Minibinder variants against a MerR-type protein

Target, an HTH merR-type domain-containing protein from Actinomycetes: MVAMTVTETMRVPARSAGRDPADPCATRAEVHPRPDGRDQYTISEVVALTGLTAHTLRWYERIGLMAHVDRSHTGQRQYSNRDLDWLKLVGKLRLTGMPVADMVRYAELVRQGDHTYAERRDLLEATRRDVLSRIAELRDTLAVLDHKINIYADAGRASERV

Starting binder, 84 residues: MSKKKRRRKEKKAQEYVEAMVEHLNPNANLENMSRELREHFARAFMEAFIEDDDDFFDDDDDFDEDEFFEVFFRLFEEYVRENR

Co-folded model of the target and the binder:
């Protein structure tokens, strides 16, 4: 019997460099507009794909939130599929409320290699705790809303009986 | 520098503060970052913005990027202090 895993394993080398299980971008398979190996996007194309401004993308590179973005022979920034995946992760981290300085530190740790996994975990765990705290606050607020909604529903029924 | 030029520079610097604040996470503890780190981020922000704003930052006149940064960063630090 030929094992399916052998055939599947032989296709693994076609994966992008971002498919390392420890790679922060490895948690999802993403479909990109261009295939790996032909994935050169101008800054204007990345703006259209991500909704970020060109100014934001330049700032991210300058503060180290993005790795060095490749340049064409004319000096124009050329982004890759890996850069798009990274920007998607950054967007999610921003939504959690992670401070920009912590996101930059996380990016630095990723670039430093696998000896930094513990510190990466610690940053993400701190962010997780913050998210859970905000969820708890929102649940408390929701309980207040539910109470108010129920009061007004009861008052409306009583008024209609008159 | 004339009063009119100073007013224009300060207005532009305020626009940069507003843009930078929009890009910073509102939950960030800005005062908990070192002043040096805030300055690094602010200078990087100004430099990234300059690439897109040709009209104001043309080099053929009195413009001095370091002088503009001093105004911009002072206003940003005032924002940080007032919104702690």
């Amino acid at each position: 019997m030929v094992a399916m895993t052998v055939t599947e394993t032989m296709r693994v080398p076609a994966r992008s460099a971002g498919r390392d299980p420890a790679d922060p971008c490895a948690t999802r398979a993403e479909v990109h507009p261009r295939p790996d190996g032909r994935d050169q996007y101008t800054i204007s194309e990345v703006v259209a794909l991500t909704g970020l401004t060109a100014h934001t993308l330049r700032w991210y590179e300058r503060i180290g939130l993005m790795a060095h973005v490749d340049r064409s022979h004319t000096g124009q920034r050329q982004y890759s599929n890996r850069d798009l995946d990274w920007l998607k992760l950054v967007g999610k981290l921003r939504l959690t409320g992670m401070p920009v300085a912590d996101m930059v530190r996380y990016a630095e740790l990723v670039r430093q290699g696998d000896h930094t996994y513990a510190e990466r975990r610690d940053l993400l765990e701190a962010t997780r705790r913050d998210v859970l705290s905000r969820i708890a606050e929102l649940r408390d607020t929701l309980a207040v809303l539910d109470h108010k909604i129920n009061i007004y529903a009861d008052a409306g029924r009583a008024s209609e009986r008159v | 520098m004339s009063k009119k030029k100073r007013r224009r520079k300060e207005k532009k610097a305020q626009e940069y503060v507003e843009a930078m604040v929009e890009h910073l996470n509102p939950n960030a503890n800005l005062e908990n970052m070192s002043r040096e780190l805030r300055e690094h981020f602010a200078r990087a922000f100004m430099e990234a913005f300059i690439e897109d704003d040709d009209d104001f930052f043309d080099d053929d006149d009195d413009f001095d990027e370091d002088e503009f940064f001093e105004v911009f960063f002072r206003l940003f630090e005032e924002y940080v202090r007032e919104n702690r």

The site centres on target Trp59 and a hydrophobic patch formed by target Ile63, Val100, Ala101 and Val104. Around it lie target His55 and Thr56 and the positively charged Arg58, Arg62 and Arg77. The binder meets this surface with helix 1, helix 2 and the loop between them.

All structures and outcomes here are computational predictions, not measurements. Every mutation is in the binder, and each variant is built from and compared with the reference, the best design so far.

Q: What does Met20Leu do in helix 1?

A: It gives a large predicted gain and becomes the reference. Met20 only grazes target Trp59, whereas Leu20 packs against it, and binder Ala48 picks up contact with target His55. The branched, less flexible leucine probably fits the indole ring more snugly.

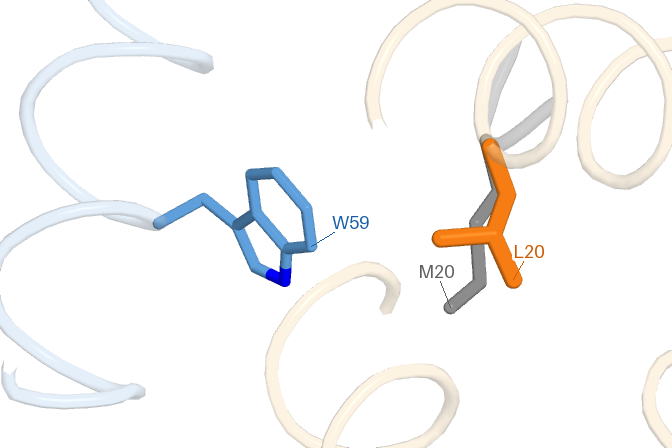
Met20Leu beside target Trp59, with the old side chain gray, the new one orange and the target blue. In every panel, a dashed line is a polar contact in that particular model; the text counts only contacts that most of the models share.

Q: How does Glu51Gln + Asp52Trp fare in helix 2?

A: The predicted loss is large. In the reference, Glu51 forms salt bridges with target Arg62 and Arg77, and Asp52 with target Arg58. The variant cannot be placed reliably on the target, perhaps because it loses both charges while adding bulk.

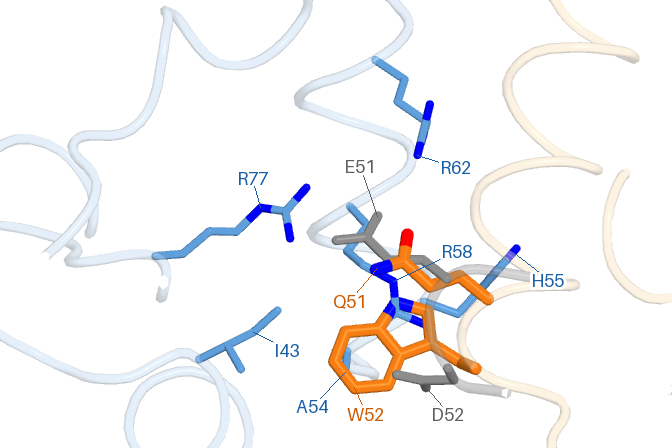
Glu51Gln + Asp52Trp overlaid on the reference pose, near target Arg58, Arg62 and Arg77.

Q: What about Glu47Arg + Asp52Gly, in the same helix?

A: Predicted binding is about the same, so the reference stays. Arg47 still rests against target Arg62 but lacks the glutamate's salt bridge, and Gly52 gives up the bridge to target Arg58. Neither bridge appears essential.

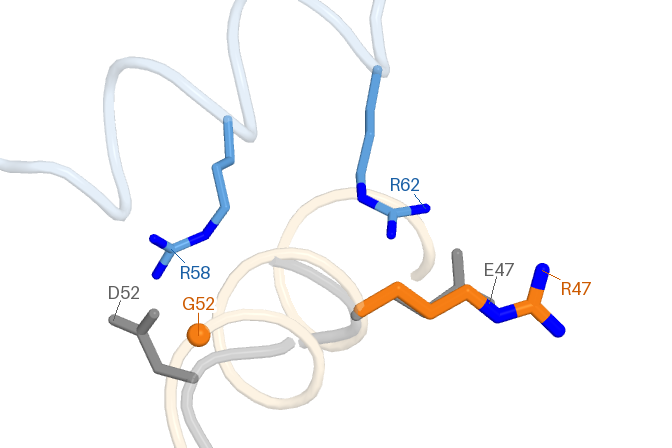
Glu47Arg + Asp52Gly with target Arg58 and Arg62.

Q: What follows from His23Met + Phe41Met + Phe49Ser, across helices 1 and 2?

A: This is expected to be a weaker binder. Met23 keeps the histidine's packing but loses its hydrogen bond to target Thr56. Met41 trades contact with target Val100 for packing on target Trp59, and Ser49 hydrogen-bonds to target His55 where Phe49 lay against it. The loss cannot be assigned to one mutation.

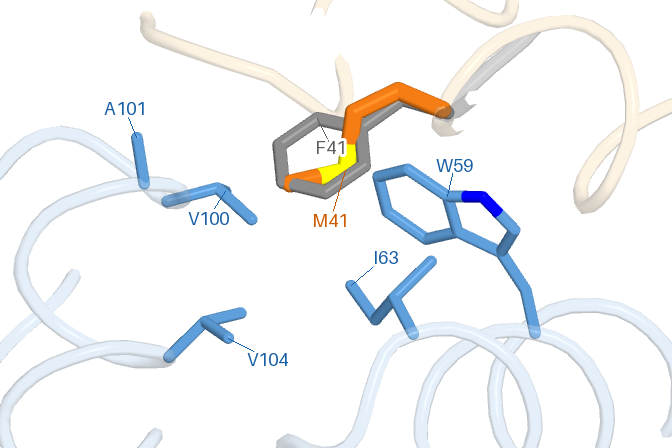
Phe41Met among target Trp59, Ile63, Val100, Ala101 and Val104.

Q: What happens with Met33Gly + Glu51Gly + Asp52Asn?

A: A large loss is predicted, with no dependable pose. The mutations remove a loop side chain that touches target Ala101 and the helix 2 acids that pair with target Arg58, Arg62 and Arg77. Lost charge and the extra flexibility of glycine could both contribute.

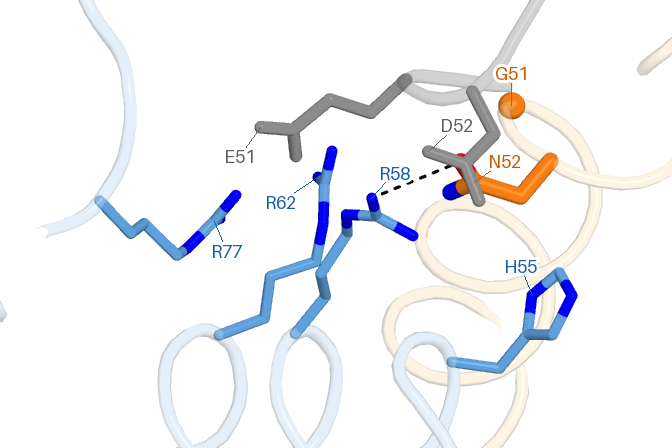
Glu51Gly + Asp52Asn with target His55, Arg58, Arg62 and Arg77.

Q: What does Phe41Met do alone?

A: It brings a large predicted loss. Like Phe41, Met41 touches target Ile63, Val100 and Ala101 and makes a backbone hydrogen bond to target Trp59, so the contacts do not explain the result. A rigid ring may fill this patch better than a flexible chain. The milder loss alongside His23Met + Phe49Ser suggests that those mutations partly compensate.

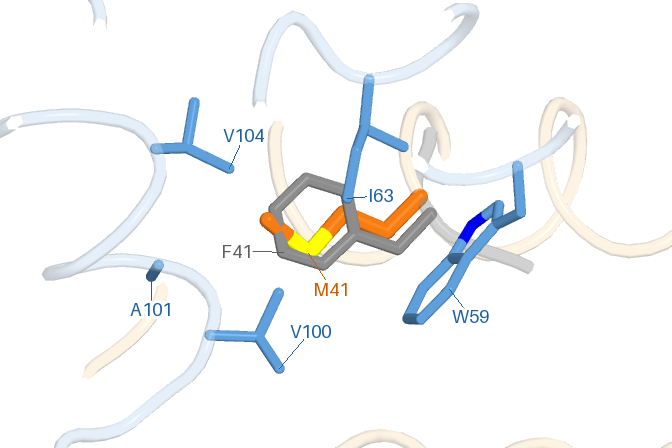
Phe41Met beside target Trp59, Ile63, Val100 and Ala101.

Q: And Phe41Tyr?

A: The prediction hardly moves, and the reference keeps Phe41. Tyr41 holds the same hydrophobic contacts and backbone hydrogen bond, which suggests that the patch accepts a hydroxyl on the aromatic ring.

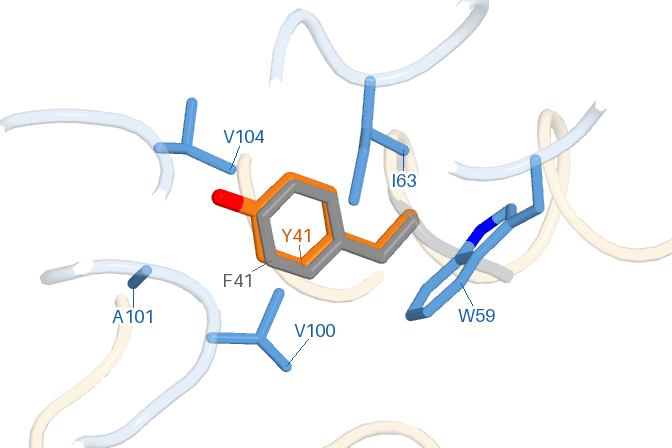
Phe41Tyr beside target Trp59, Ile63, Val100 and Ala101.

Q: How does His23Tyr + Phe41Tyr + Phe68Asp compare?

A: It comes out as a predicted loss. Tyr23 adds a hydrogen bond and packing with target His55, and binder Asp55 and Phe56 reach target Ser44. However, Tyr41 loses target Val100, and binder Asp52 loses target Arg58. Position 68, in helix 3, has no steady target contact before or after, but a charge there might disturb the binder's own fold.

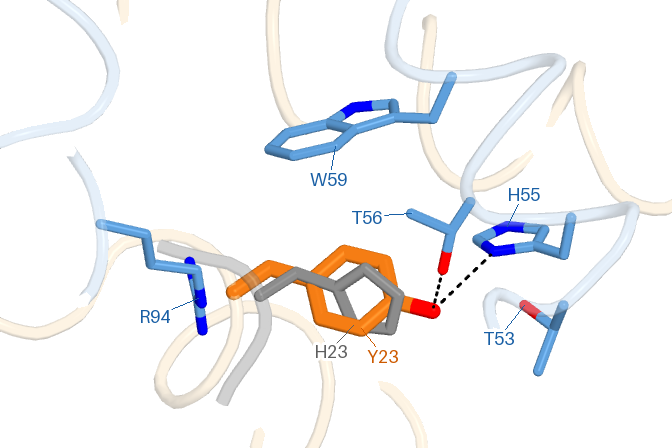
His23Tyr with target His55, Thr56, Trp59 and Arg94.

Q: What is the effect of His23Glu + Leu24Glu in helix 1?

A: A much weaker binder is expected. Glu23 keeps the hydrogen bond to target Thr56 but loses the backbone one to target Arg94. Glu24 lies against target Trp59 and Val100 as Leu24 does, and burying a charge on that nonpolar surface is probably costly, although neither mutation is tested alone.

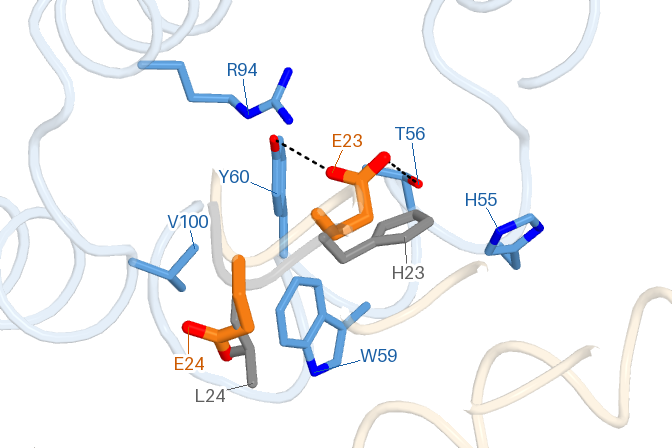
His23Glu + Leu24Glu with target Thr56, Trp59, Arg94 and Val100.

Q: Where does Leu20Met + Ala44Gly lead?

A: To a large predicted loss. Met20 loses the leucine's packing on target Trp59, and Gly44 in helix 2 only brushes target Arg62, where Ala44 sits closely. Undoing Met20Leu could account for the result, leaving the glycine's share unclear.

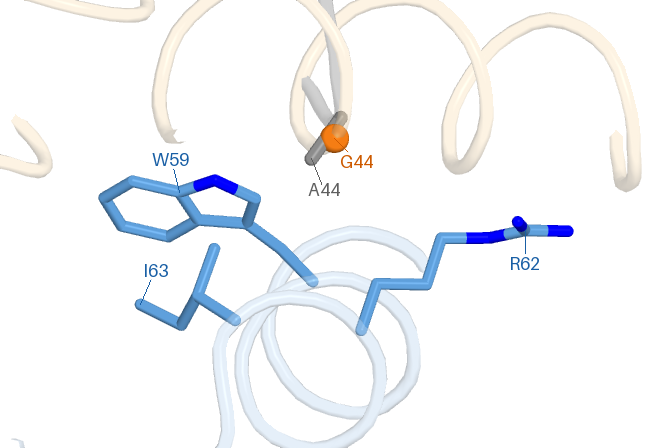
Ala44Gly near target Trp59, Arg62 and Ile63.

Q: What does Phe41Leu do?

A: This variant is expected to bind much more weakly. Leu41 keeps target Ile63 but no longer reaches target Val100 or Ala101. Together with Phe41Met, it suggests that position 41 needs an aromatic ring's size and shape as well as hydrophobicity.

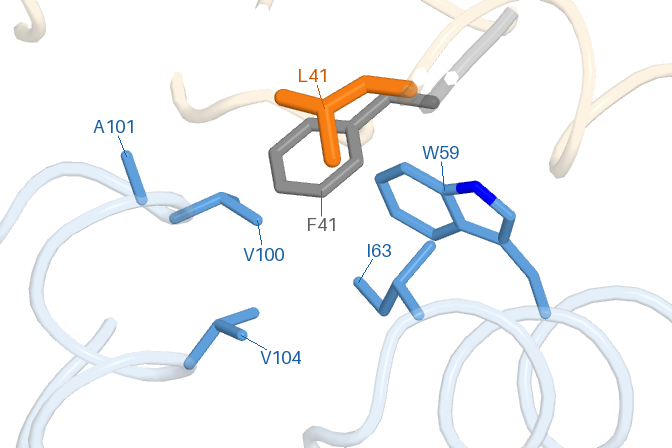
Phe41Leu among target Trp59, Ile63, Val100 and Ala101.

Q: How does Glu39Ala + Ala44Phe fare in helix 2?

A: The result is a large predicted loss, and the binding pose becomes uncertain. In the reference, Glu39 has no lasting target contact, while Ala44 sits against target Arg62. A phenyl ring may not fit that space, though an effect of Glu39Ala cannot be excluded.

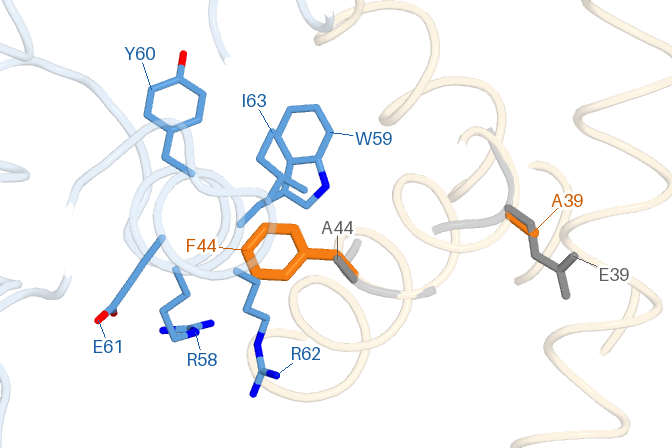
Glu39Ala + Ala44Phe overlaid on the reference pose, near target Trp59, Arg62 and Ile63.

Q: What about Ala28Leu + Phe45Tyr + Asp52Leu?

A: Predicted binding falls sharply, and no trustworthy pose emerges. In the reference, loop residue Ala28 touches target Pro99, Phe45 in helix 2 lies against target His55 and Trp59, and Asp52 pairs with target Arg58. Each replacement is larger, so crowding is plausible, but its source is unresolved.

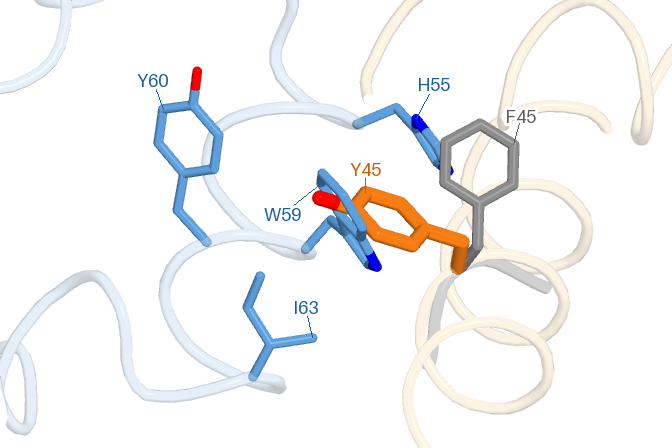
Phe45Tyr overlaid on the reference pose, with target His55, Trp59, Tyr60 and Ile63.

Q: What happens with Phe49Lys + Asp52Gly in helix 2?

A: This is expected to be a stronger binder, and it becomes the reference. Lys49 lies against target His55 as Phe49 does, while Gly52 drops the salt bridge to target Arg58. Binder Ala44 and Ala48 also lose contact with target Arg62 and His55, respectively, so the contacts do not explain the gain. Asp52Gly also occurs in a neutral variant, which points toward Lys49 without isolating it.

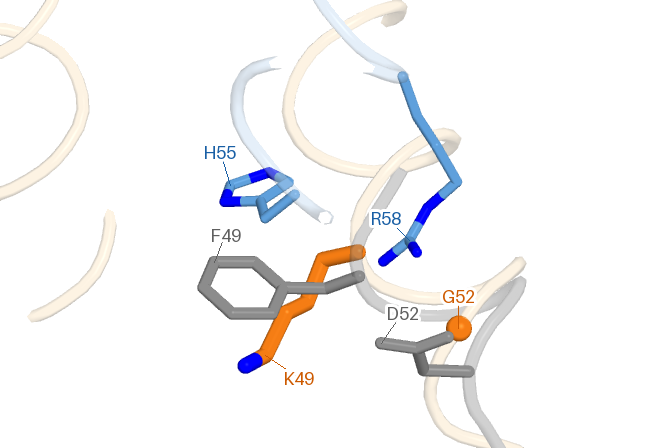
Phe49Lys + Asp52Gly with target His55 and Arg58.

Q: How does His23Leu + Asn25Gly + Phe41Tyr compare?

A: It yields a predicted gain, and all three mutations enter the reference. Leu23 keeps the packing on target Thr56 and Trp59 without the hydrogen bond to that threonine. Gly25, in the loop, loses a hydrogen bond to the backbone of target Met98. Tyr41 gains packing on target Trp59 and loses target Val100, while binder Phe45 leaves that tryptophan. A better nonpolar fit around the indole is possible, but no single mutation can take the credit.

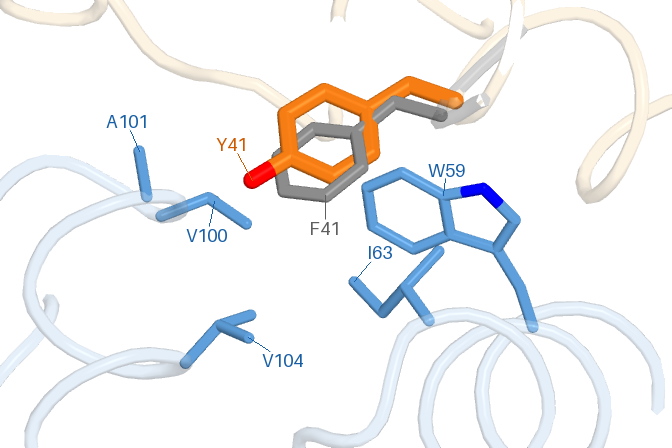
Phe41Tyr with target Trp59, Ile63, Val100 and Ala101.

Q: What follows from Tyr41Phe + Ala48Glu in helix 2?

A: A loss is predicted. Phe41 regains target Val100, and Glu48 forms salt bridges with target Arg58 and Arg62, but binder positions 48 and 20 both lose their packing on target Trp59. Since the two rings at position 41 perform alike in an earlier reference, Glu48 is the likelier cause.

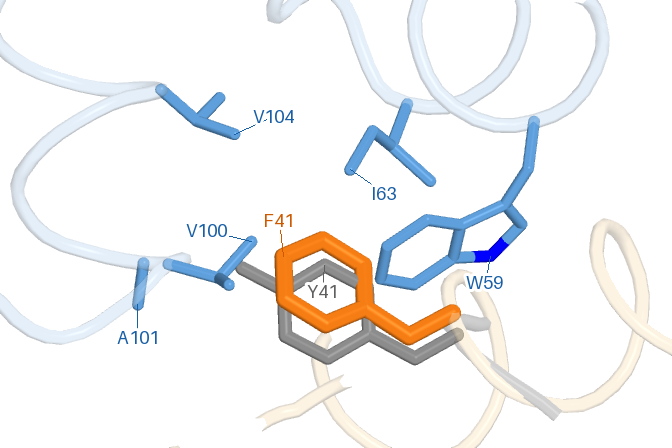
Tyr41Phe with target Trp59, Ile63, Val100 and Ala101.

Q: What is the effect of Asn27Tyr + Gly52Trp?

A: The variant is expected to be a weaker binder. In the loop, Tyr27 replaces a hydrogen bond to the backbone of target Gly97 with packing on target Gly97 and Arg134. Trp52 reaches target Ala54. Meanwhile, binder Glu51 loses its salt bridge to target Arg77, and binder Phe45 its backbone hydrogen bond to target His55. These polar losses may outweigh the added packing.

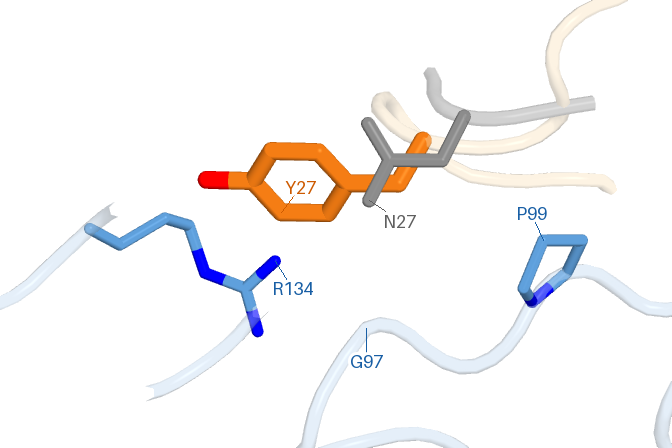
Asn27Tyr near target Gly97, Pro99 and Arg134.

Q: What does Asp54Glu do in the loop after helix 2?

A: Predicted binding is essentially unchanged, and the reference stays. Asp54 forms a salt bridge with target Arg58, whereas Glu54 has no steady partner on the target, so that bridge seems to add little.

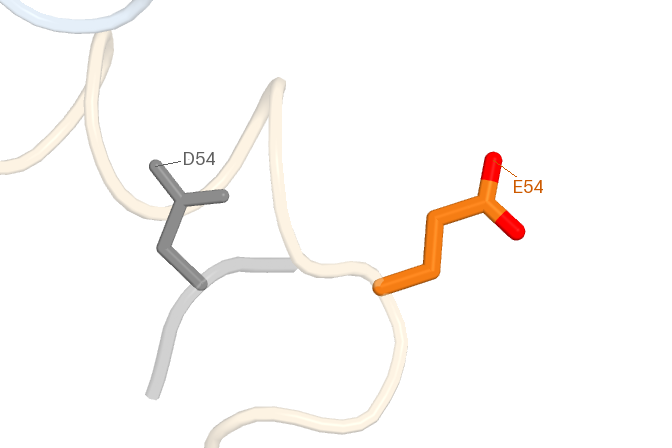
Asp54Glu, with the reference binder overlaid on the new pose and no target residue close enough to draw.

The best design overall carries Met20Leu + His23Leu + Asn25Gly + Phe41Tyr + Phe49Lys + Asp52Gly, a large predicted gain over the start.

Its sequence: MSKKKRRRKEKKAQEYVEALVELLGPNANLENMSRELREHYARAFMEAKIEGDDDFFDDDDDFDEDEFFEVFFRLFEEYVRENR

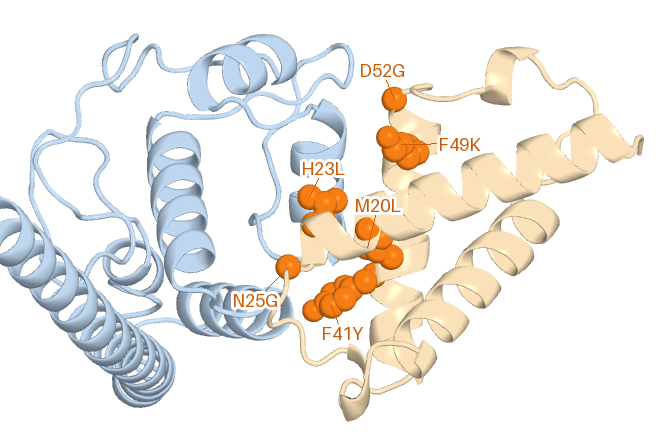
The final complex, with the target pale blue, the binder pale orange and side chains that differ from the start as orange spheres.

The predictions favor a binder that fits nonpolar side chains closely around target Trp59. The clearest evidence is for leucine at binder position 20 and phenylalanine or tyrosine at 41, where methionine and leucine bring large predicted losses. Binder Leu23, Leu24 and the small Ala48 complete that surface, while Phe45 and Lys49 meet target His55.

Facing the target's arginines, the predictions favor keeping binder Glu51, although it is only ever changed alongside other mutations. The salt bridges from binder positions 47, 52 and 54 look dispensable. Combined variants argue, less firmly, against acids at binder positions 23, 24, 48 and 68, and against bulky side chains at 44 and 52.